Client: Which surface of the target does this binder cover?

Consultant: A patch of exposed aromatic and aliphatic side chains, bordered by lysines and polar groups, on a bacterial flavodoxin-like fold domain-containing protein. All structures and binding effects here come from computation, not measurement.

Client: The target sequence is: MLTTIIYAHPYQGSFNHAILKKVEGQLLEKNRDFKVIDLYQDKFDPIYSTEELNLFNSGKTSDSLVKGYQKALKDADQLIFIFPIWWNDLPGMVKGFVDKVFKMNFAYVDGNHGVKGLLTNINQVNIFTTSKSPNWYIKLFAGNAIKSVFIKSTLQQVGIRNVKWNNFGQISKSDNLKREQYLSNIRL

The starting minibinder is: GSYLSADGLFDYDELDDKHSKKLQKKIRKIIKRYYRKGESLDELFEKVDEASLEIFKEQEEEN

Predicted structure:
């Protein structure tokens, strides 16, 4: 039973990195095997080449990182995403992960009533995000793109039904007490 | 829970349509006052937290 963590932040001093360390610690306490995909440390390229795009329908890839990411998803029964919300949505590195990893015949196929998801081995996804904006703005006034697009229109379409999302808003106005309370309340 | 202005006190995805629309209307009025009066961001966020608490309690009592 493997938990695959997809982590995207360029700065080791970020609160996203603190969330990663807390999540790793909880997995160790629970004696759970896990793997960390650190998109920035891997120097993952979020941009399609023509060659890579020609492979989309087959689900295959010419990028060795994407091949490893696809294996990590197929080996996992749980996913954890950790990233900042930039411009009310996924940062480019996470969007590129979705674009290049969730290919046809890997993450989904065409079905009689829309797409049929193939990532049914994944029983739970936890999404931990941070934002400068408060939660009420992101969720009520800015389109709630993590919920509406990433969760409902992406993760669920590739076959994942159990998704929990928790956003730590107003990160620049938080103090150490609020940050430690948040970390202590993380539930996997 | 803490009722301080710490974001994360409310899960706004748990509001039904009625209470979500009611809260959005209240927040728009709070934002208009903030802009018109030149209030601080802290004052804006405190009023939004107060309105959020009111609406979440109202939904809980009606459900």
């Amino acid at each position: 039973m493997l938990t695959t963590i997809i982590y995207a932040h360029p700065y080791q001093g970020s609160f996203n990195h603190a969330i990663l360390k807390k999540v790793e610690g909880q997995l160790l306490e629970k004696n759970r095997d896990f793997k960390v995909i650190d998109l920035y440390q891997d120097k993952f390229d979020p941009i399609y080449s023509t060659e890579e795009l020609n492979l989309f329908n087959s689900g295959k890839t010419s990028d060795s990182l994407v091949k490893g990411y696809q294996k990590a998803l197929k080996d996992a029964d749980q996913l954890i995403f950790i990233f900042p919300i930039w411009w009310n949505d996924l940062p480019g590195m996470v969007k590129g992960f979705v674009d290049k990893v969730f290919k046809m015949n890997f993450a989904y196929v065409d079905g009689n009533h829309g797409v049929k998801g193939l990532l049914t081995n994944i029983n739970q996804v936890n999404i931990f995000t941070t934002s400068k904006s408060p939660n009420w703005y992101i969720k009520l006034f800015a389109g709630n793109a993590i919920k509406s697009v990433f969760i409902k229109s992406t993760l669920q379409q590739v076959g994942i039904r159990n998704v929990k999302w928790n956003n730590f808003g107003q990160i620049s106005k938080s103090d150490n007490l609020k940050r430690e309370q948040y970390l202590s309340n993380i539930r996997l | 829970g803490s009722y301080l202005s710490a974001d994360g006190l409310f899960d706004y995805d748990e509001l039904d349509d009625k209470h979500s629309k009611k809260l959005q209307k209240k927040i728009r009025k709070i934002i208009k006052r903030y802009y018109r009066k030149g209030e601080s961001l802290d004052e804006l966020f405190e009023k939004v937290d107060e309105a959020s608490l009111e609406i979440f309690k109202e939904q809980e009592e009606e459900n």

How do they meet?

Consultant: The binder has 63 residues, so every higher number belongs to the target. Its two helices and loop residue Tyr12 cover the target's Trp136, Leu140 and Phe141. In the same loop, Asp7 hydrogen-bonds to Asn135, while Asp11 and Asp13 form salt bridges with Lys139. Each mutant is built on and compared with the best design so far, the template.

Client: Is Y12I+Q24K+F45Y a tighter or looser binder than the start?

Consultant: Far looser, by prediction. Ile12 lacks the tyrosine's contact with Asn135, and Tyr45 loses Lys173, although Lys24 adds Leu140. The binder shifts, and Asp7 lets go of Asn135. No single replacement can be blamed from this mutant.

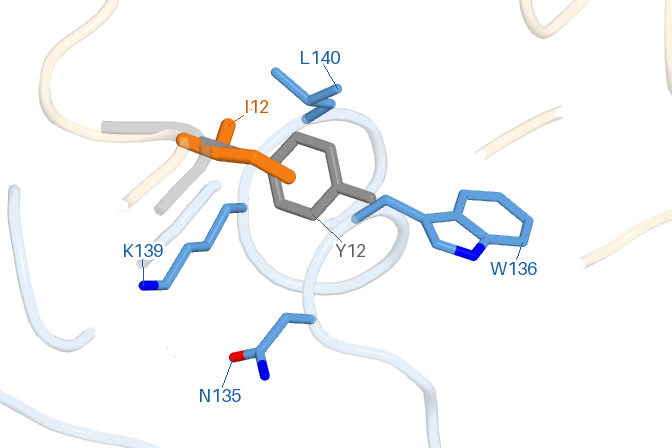
Y12I, with the old side chain gray, the new one orange, and target residues Asn135, Trp136, Lys139 and Leu140 blue. In every panel, a dashed line is a polar contact in that particular model; some don't hold up in repeat predictions, and the text doesn't count them.

Client: Is D13M+R28Y a favourable change?

Consultant: No, it is predicted to be strongly unfavourable. Asp13 normally engages Lys139 and Asn144, and Arg28 rests against Phe141. The mutant cannot be placed reliably, so its contacts are unknown, though methionine cannot supply a salt bridge.

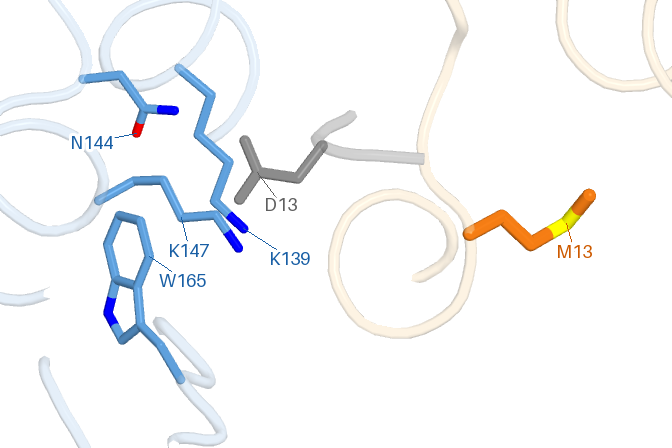
D13M, overlaid on the earlier pose, with target residues Lys139, Asn144, Lys147 and Trp165.

Client: How does D13Q alone alter the interaction?

Consultant: The computed interaction is greatly diminished. Gln13 leaves Lys139 and Asn144 for Lys147 and Trp165, and Asp11 loses its salt bridge too. The short, charged aspartate probably holds this stretch of loop against Lys139.

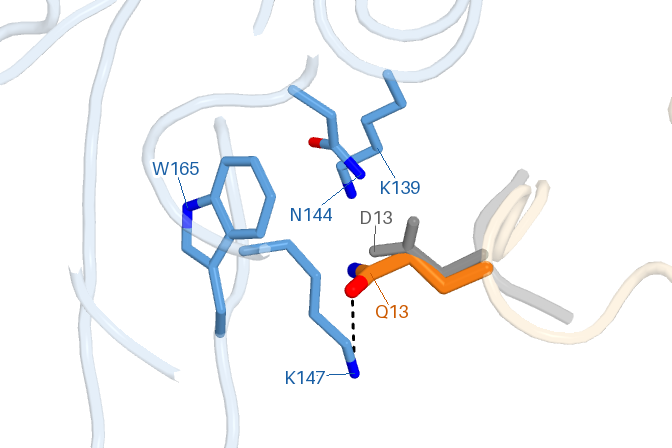
D13Q beside target residues Lys139, Asn144, Lys147 and Trp165.

Client: Does S20R bind more tightly or loosely?

Consultant: More tightly in the model, and it becomes the template. In the first helix, Ser20 hardly reaches Leu140, whereas arginine lies against it, plausibly using its long hydrocarbon stem. Hydrogen bonds also appear from Gln24 to the Leu140 backbone, and from Ser5 to Gln170 and Lys178.

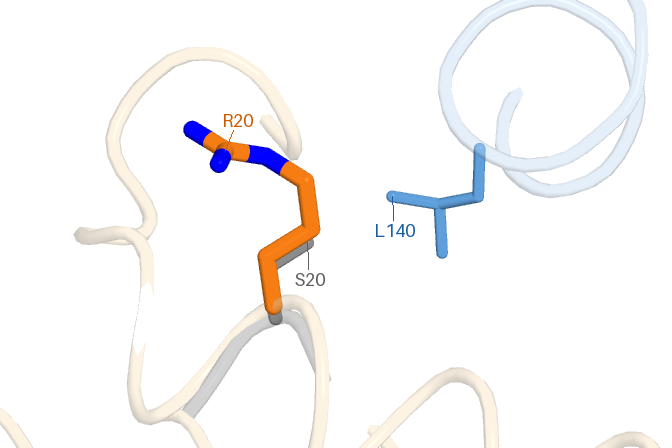
S20R beside the target's Leu140.

Client: Would D7E+L23V+Q24S favour binding?

Consultant: No, the prediction is unfavourable. Glu7 preserves the aspartate's contacts, but in the first helix Val23 only grazes Leu140, and Ser24 loses the hydrogen bond to its backbone. The shorter helix side chains may simply lack the reach.

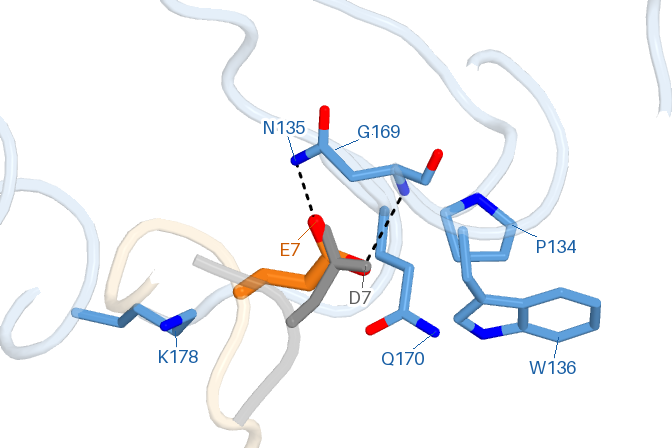
D7E with target residues Pro134, Asn135, Trp136, Gly169, Gln170 and Lys178.

Client: What does D7Q+R28L do to the interaction?

Consultant: It is expected to weaken. Leu28 still meets Phe141, but Gln7 gives up Pro134 and Asn135. Ser5's hydrogen bonds and a salt bridge from Asp42 to Lys173 also vanish. That points toward position 7, without isolating it.

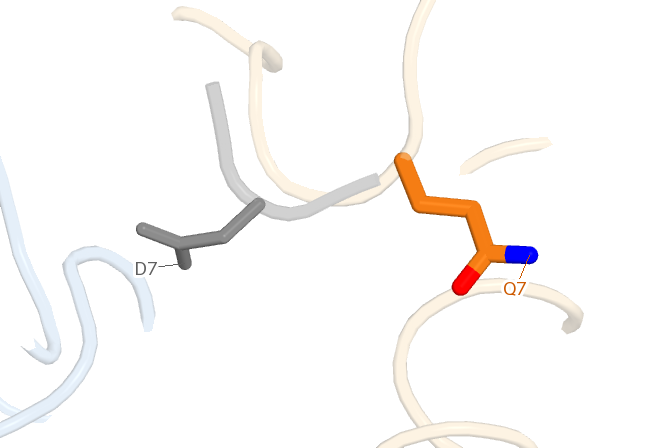
D7Q, with the old binder overlaid on the new pose and no target residue near enough to draw.

Client: Is Y12I by itself tighter or looser?

Consultant: Much looser, as modelled. Isoleucine keeps Trp136, Lys139 and Leu140 but misses Asn135. Ser5 loses its hydrogen bonds and Asp7 leaves Pro134, suggesting that the tyrosine ring supports the surrounding loop in this template.

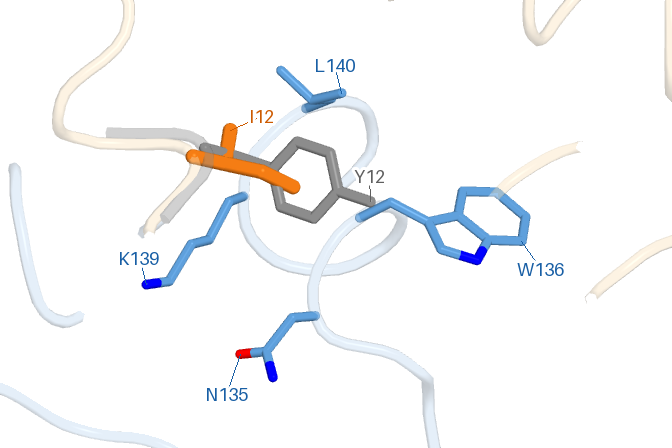
Y12I among target residues Asn135, Trp136, Lys139 and Leu140.

Client: Is G8Q+Y12I favourable?

Consultant: Yes, it is predicted to be, and both replacements enter the template. Gly8 has no lasting contact, whereas Gln8 hydrogen-bonds to the backbone of Asn167 and Gly169 in a target strand and touches Phe168 and Tyr182. Tyr3 gains Leu177, Lys178 and Gln181, while Ile12 again misses Asn135. Since Y12I alone does badly, the gain traces to G8Q, which seemingly gives the loop another anchor.

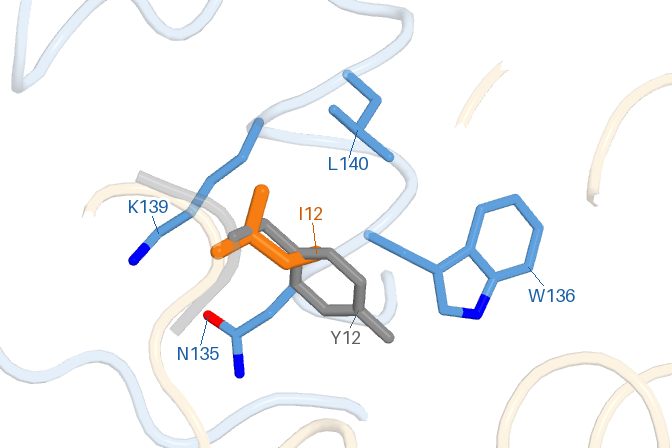
Y12I with the target's Asn135, Trp136, Lys139 and Leu140.

Client: How does L41I+F45Y+E46D affect the interaction?

Consultant: It leaves the predicted interaction essentially unaltered, so the template stays. In the second helix, Tyr45 keeps Trp136 and Lys173 and adds Gln170, Ile41 just brushes Lys173, and position 46 remains out of contact.

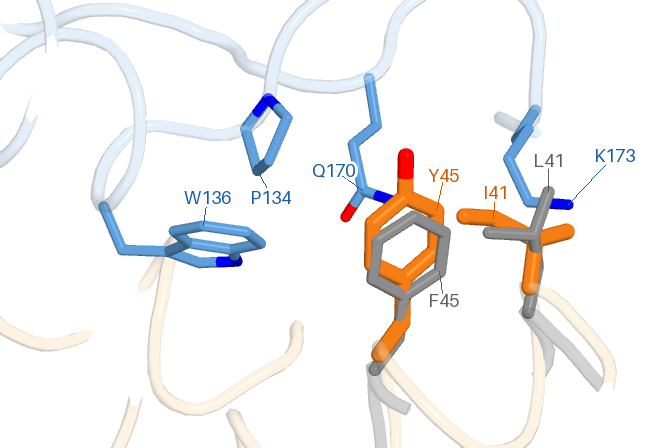
F45Y and L41I near target residues Pro134, Trp136, Gln170 and Lys173.

Client: Tighter or looser with K37E+F45Y?

Consultant: Neither; computed affinity roughly matches the template, which is retained. Position 37 has no stable target partner with either charge, and Tyr45 meets Trp136 and Lys173 as phenylalanine does. The added hydroxyl appears tolerated.

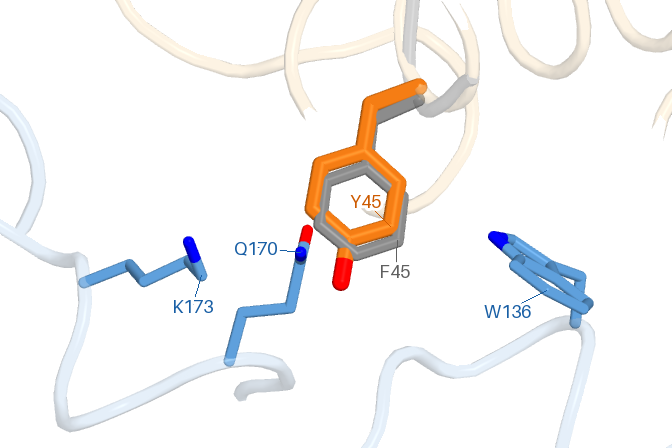
F45Y beside target residues Trp136, Gln170 and Lys173.

Client: Does D11E+R20L+D42V help binding?

Consultant: No, it is modelled as highly unfavourable. In the template, Asp11 pairs with Lys139, Arg20 covers Leu140, and Asp42 lightly touches Lys173. No dependable arrangement emerges for the mutant, so contacts cannot tell us which replacement matters.

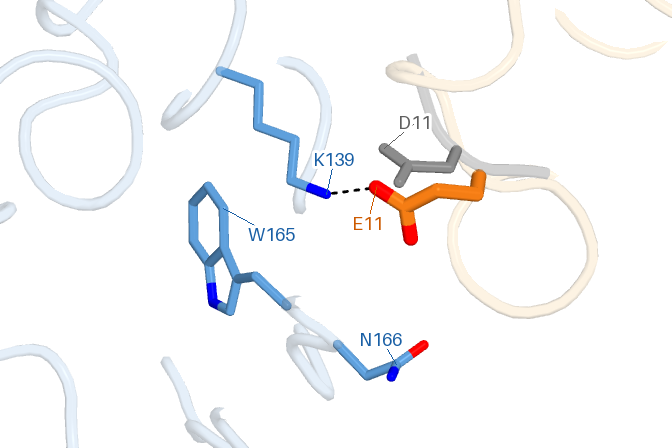
D11E with target residues Lys139, Trp165 and Asn166.

Client: How does the interaction respond to Q8G+I12Y+F45N?

Consultant: It is predicted to fall sharply. Tyr12 regains Asn135, but Gly8 forfeits the bonds to the target strand, Tyr3 detaches and the binder shifts. Asn45 trades aromatic packing for hydrogen bonds to Trp136 and Gln170. Losing the loop anchor and losing the ring may both contribute.

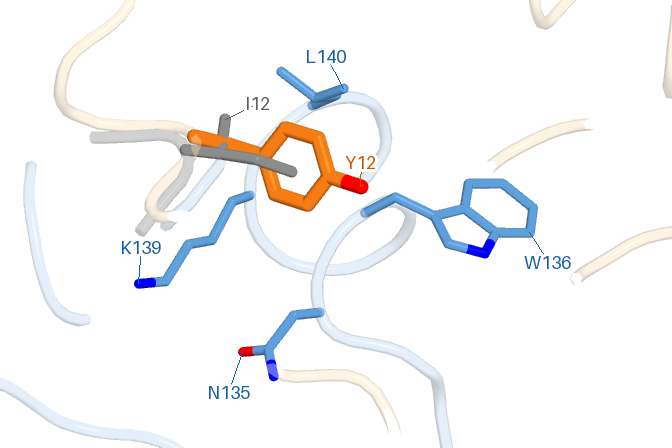
I12Y among target residues Asn135, Trp136, Lys139 and Leu140.

Client: Is F45Y+S52I+I55V tighter or looser?

Consultant: Tighter, by prediction, and all three join the template. Unlike serine, Ile52 reaches from the second helix onto Trp136. Tyr45 adds Gln170, and position 55 stays off the interface. With F45Y present in two neutral mutants, extra hydrophobic cover from Ile52 is the likeliest explanation, though it is never tested alone.

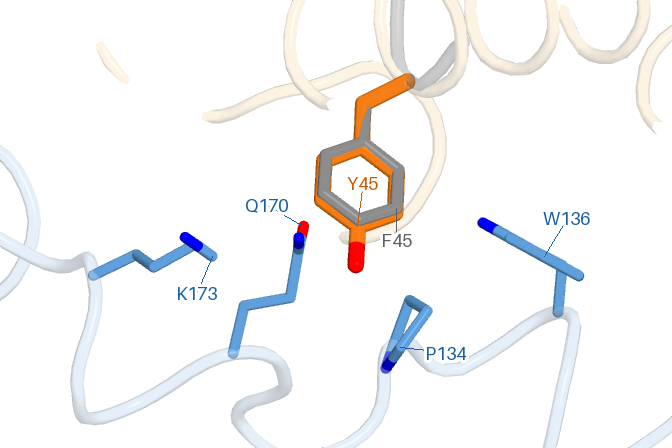
F45Y near target residues Pro134, Trp136, Gln170 and Lys173.

Client: Is L4I+I12V+Y45K a favourable combination?

Consultant: No, the model finds it unfavourable. In the loop, Leu4 touches Lys178, Gln181 and Tyr182, but Ile4 keeps only Gln181. Positions 12, 45 and 52 all lose Trp136, and Lys45 brings a positive charge close to Lys173. Poorer packing and repulsion probably combine.

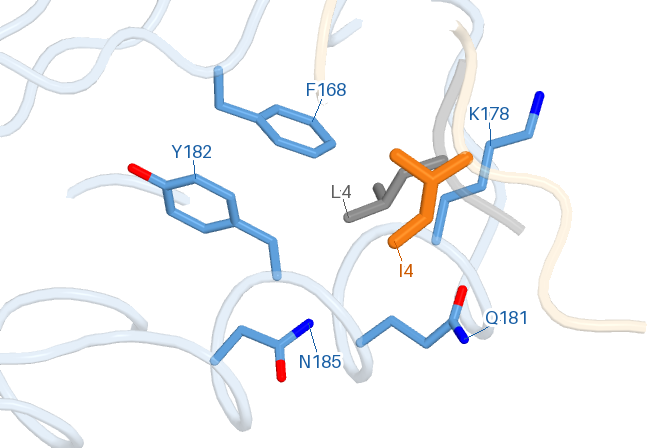
L4I with target residues Phe168, Lys178, Gln181, Tyr182 and Asn185.

Client: How does D11Q+I27S+I31A change the interaction?

Consultant: The expected interaction is much diminished. Gln11 cannot maintain the salt bridge to Lys139, and both smaller residues in the first helix lose Trp136. Charge pairing and hydrophobic cover disappear together, so their shares are unknown.

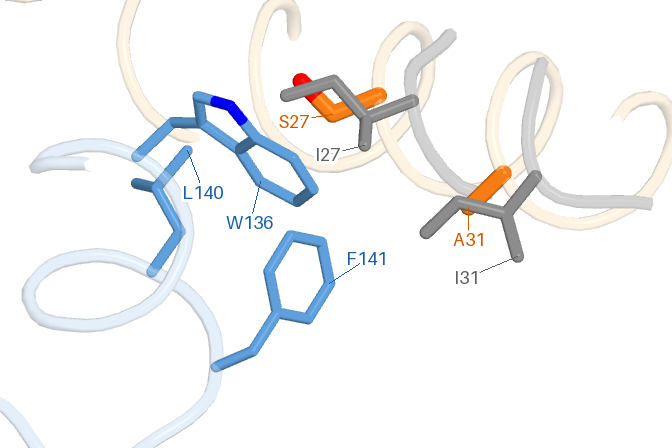
I27S and I31A beside target residues Trp136, Leu140 and Phe141.

Client: Does S2L tighten or loosen binding?

Consultant: Neither; predicted affinity is about level, and the template keeps serine. Leu2 only skims Gln181, where Ser2 makes a hydrogen bond, and Tyr45 slips off Gln170. That bond near the chain's end apparently matters little.

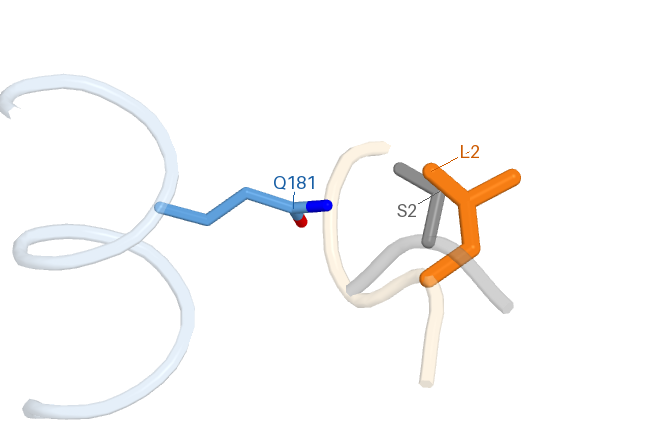
S2L beside the target's Gln181.

Client: Which design is best overall?

Consultant: The one carrying G8Q+Y12I+S20R+F45Y+S52I+I55V, with a confidently modelled interface and far better predicted binding than the start. Its sequence is: GSYLSADQLFDIDELDDKHRKKLQKKIRKIIKRYYRKGESLDELYEKVDEAILEVFKEQEEEN

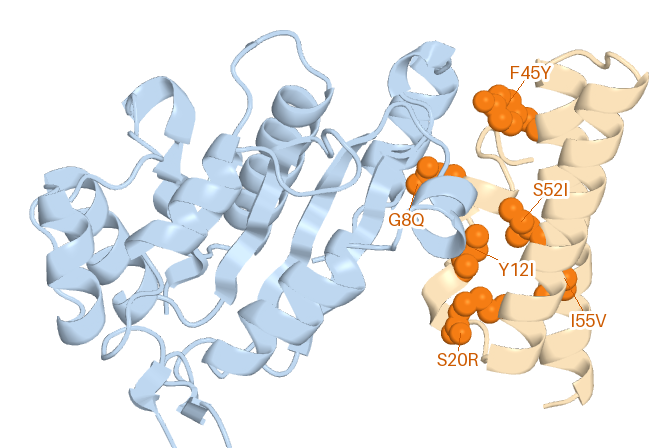
The final complex, with the target pale blue, the binder pale orange, and side chains that differ from the start as orange spheres.

Client: So what does this target want from a binder?

Consultant: The predictions favour generous hydrophobic cover of its Trp136, Leu140 and Phe141, supplied here by the binder's Leu23, Ile27, Ile31, Val48 and Ile52, with phenylalanine or tyrosine at 45. Long side chains at the edge, Arg20 and Gln24, reach Leu140.

They also favour a well-anchored loop: Asp11 and Asp13 at Lys139, Asp7 at Asn135, Gln8 on the target's strand backbone, and Tyr3 and Leu4 around Gln181. Isoleucine at 12 fares well only alongside Gln8.

They argue against removing the charge at 13 and, less certainly because those replacements come in groups, against neutralising 7 or 11, shortening the first helix's contact residues, or putting asparagine or lysine at 45.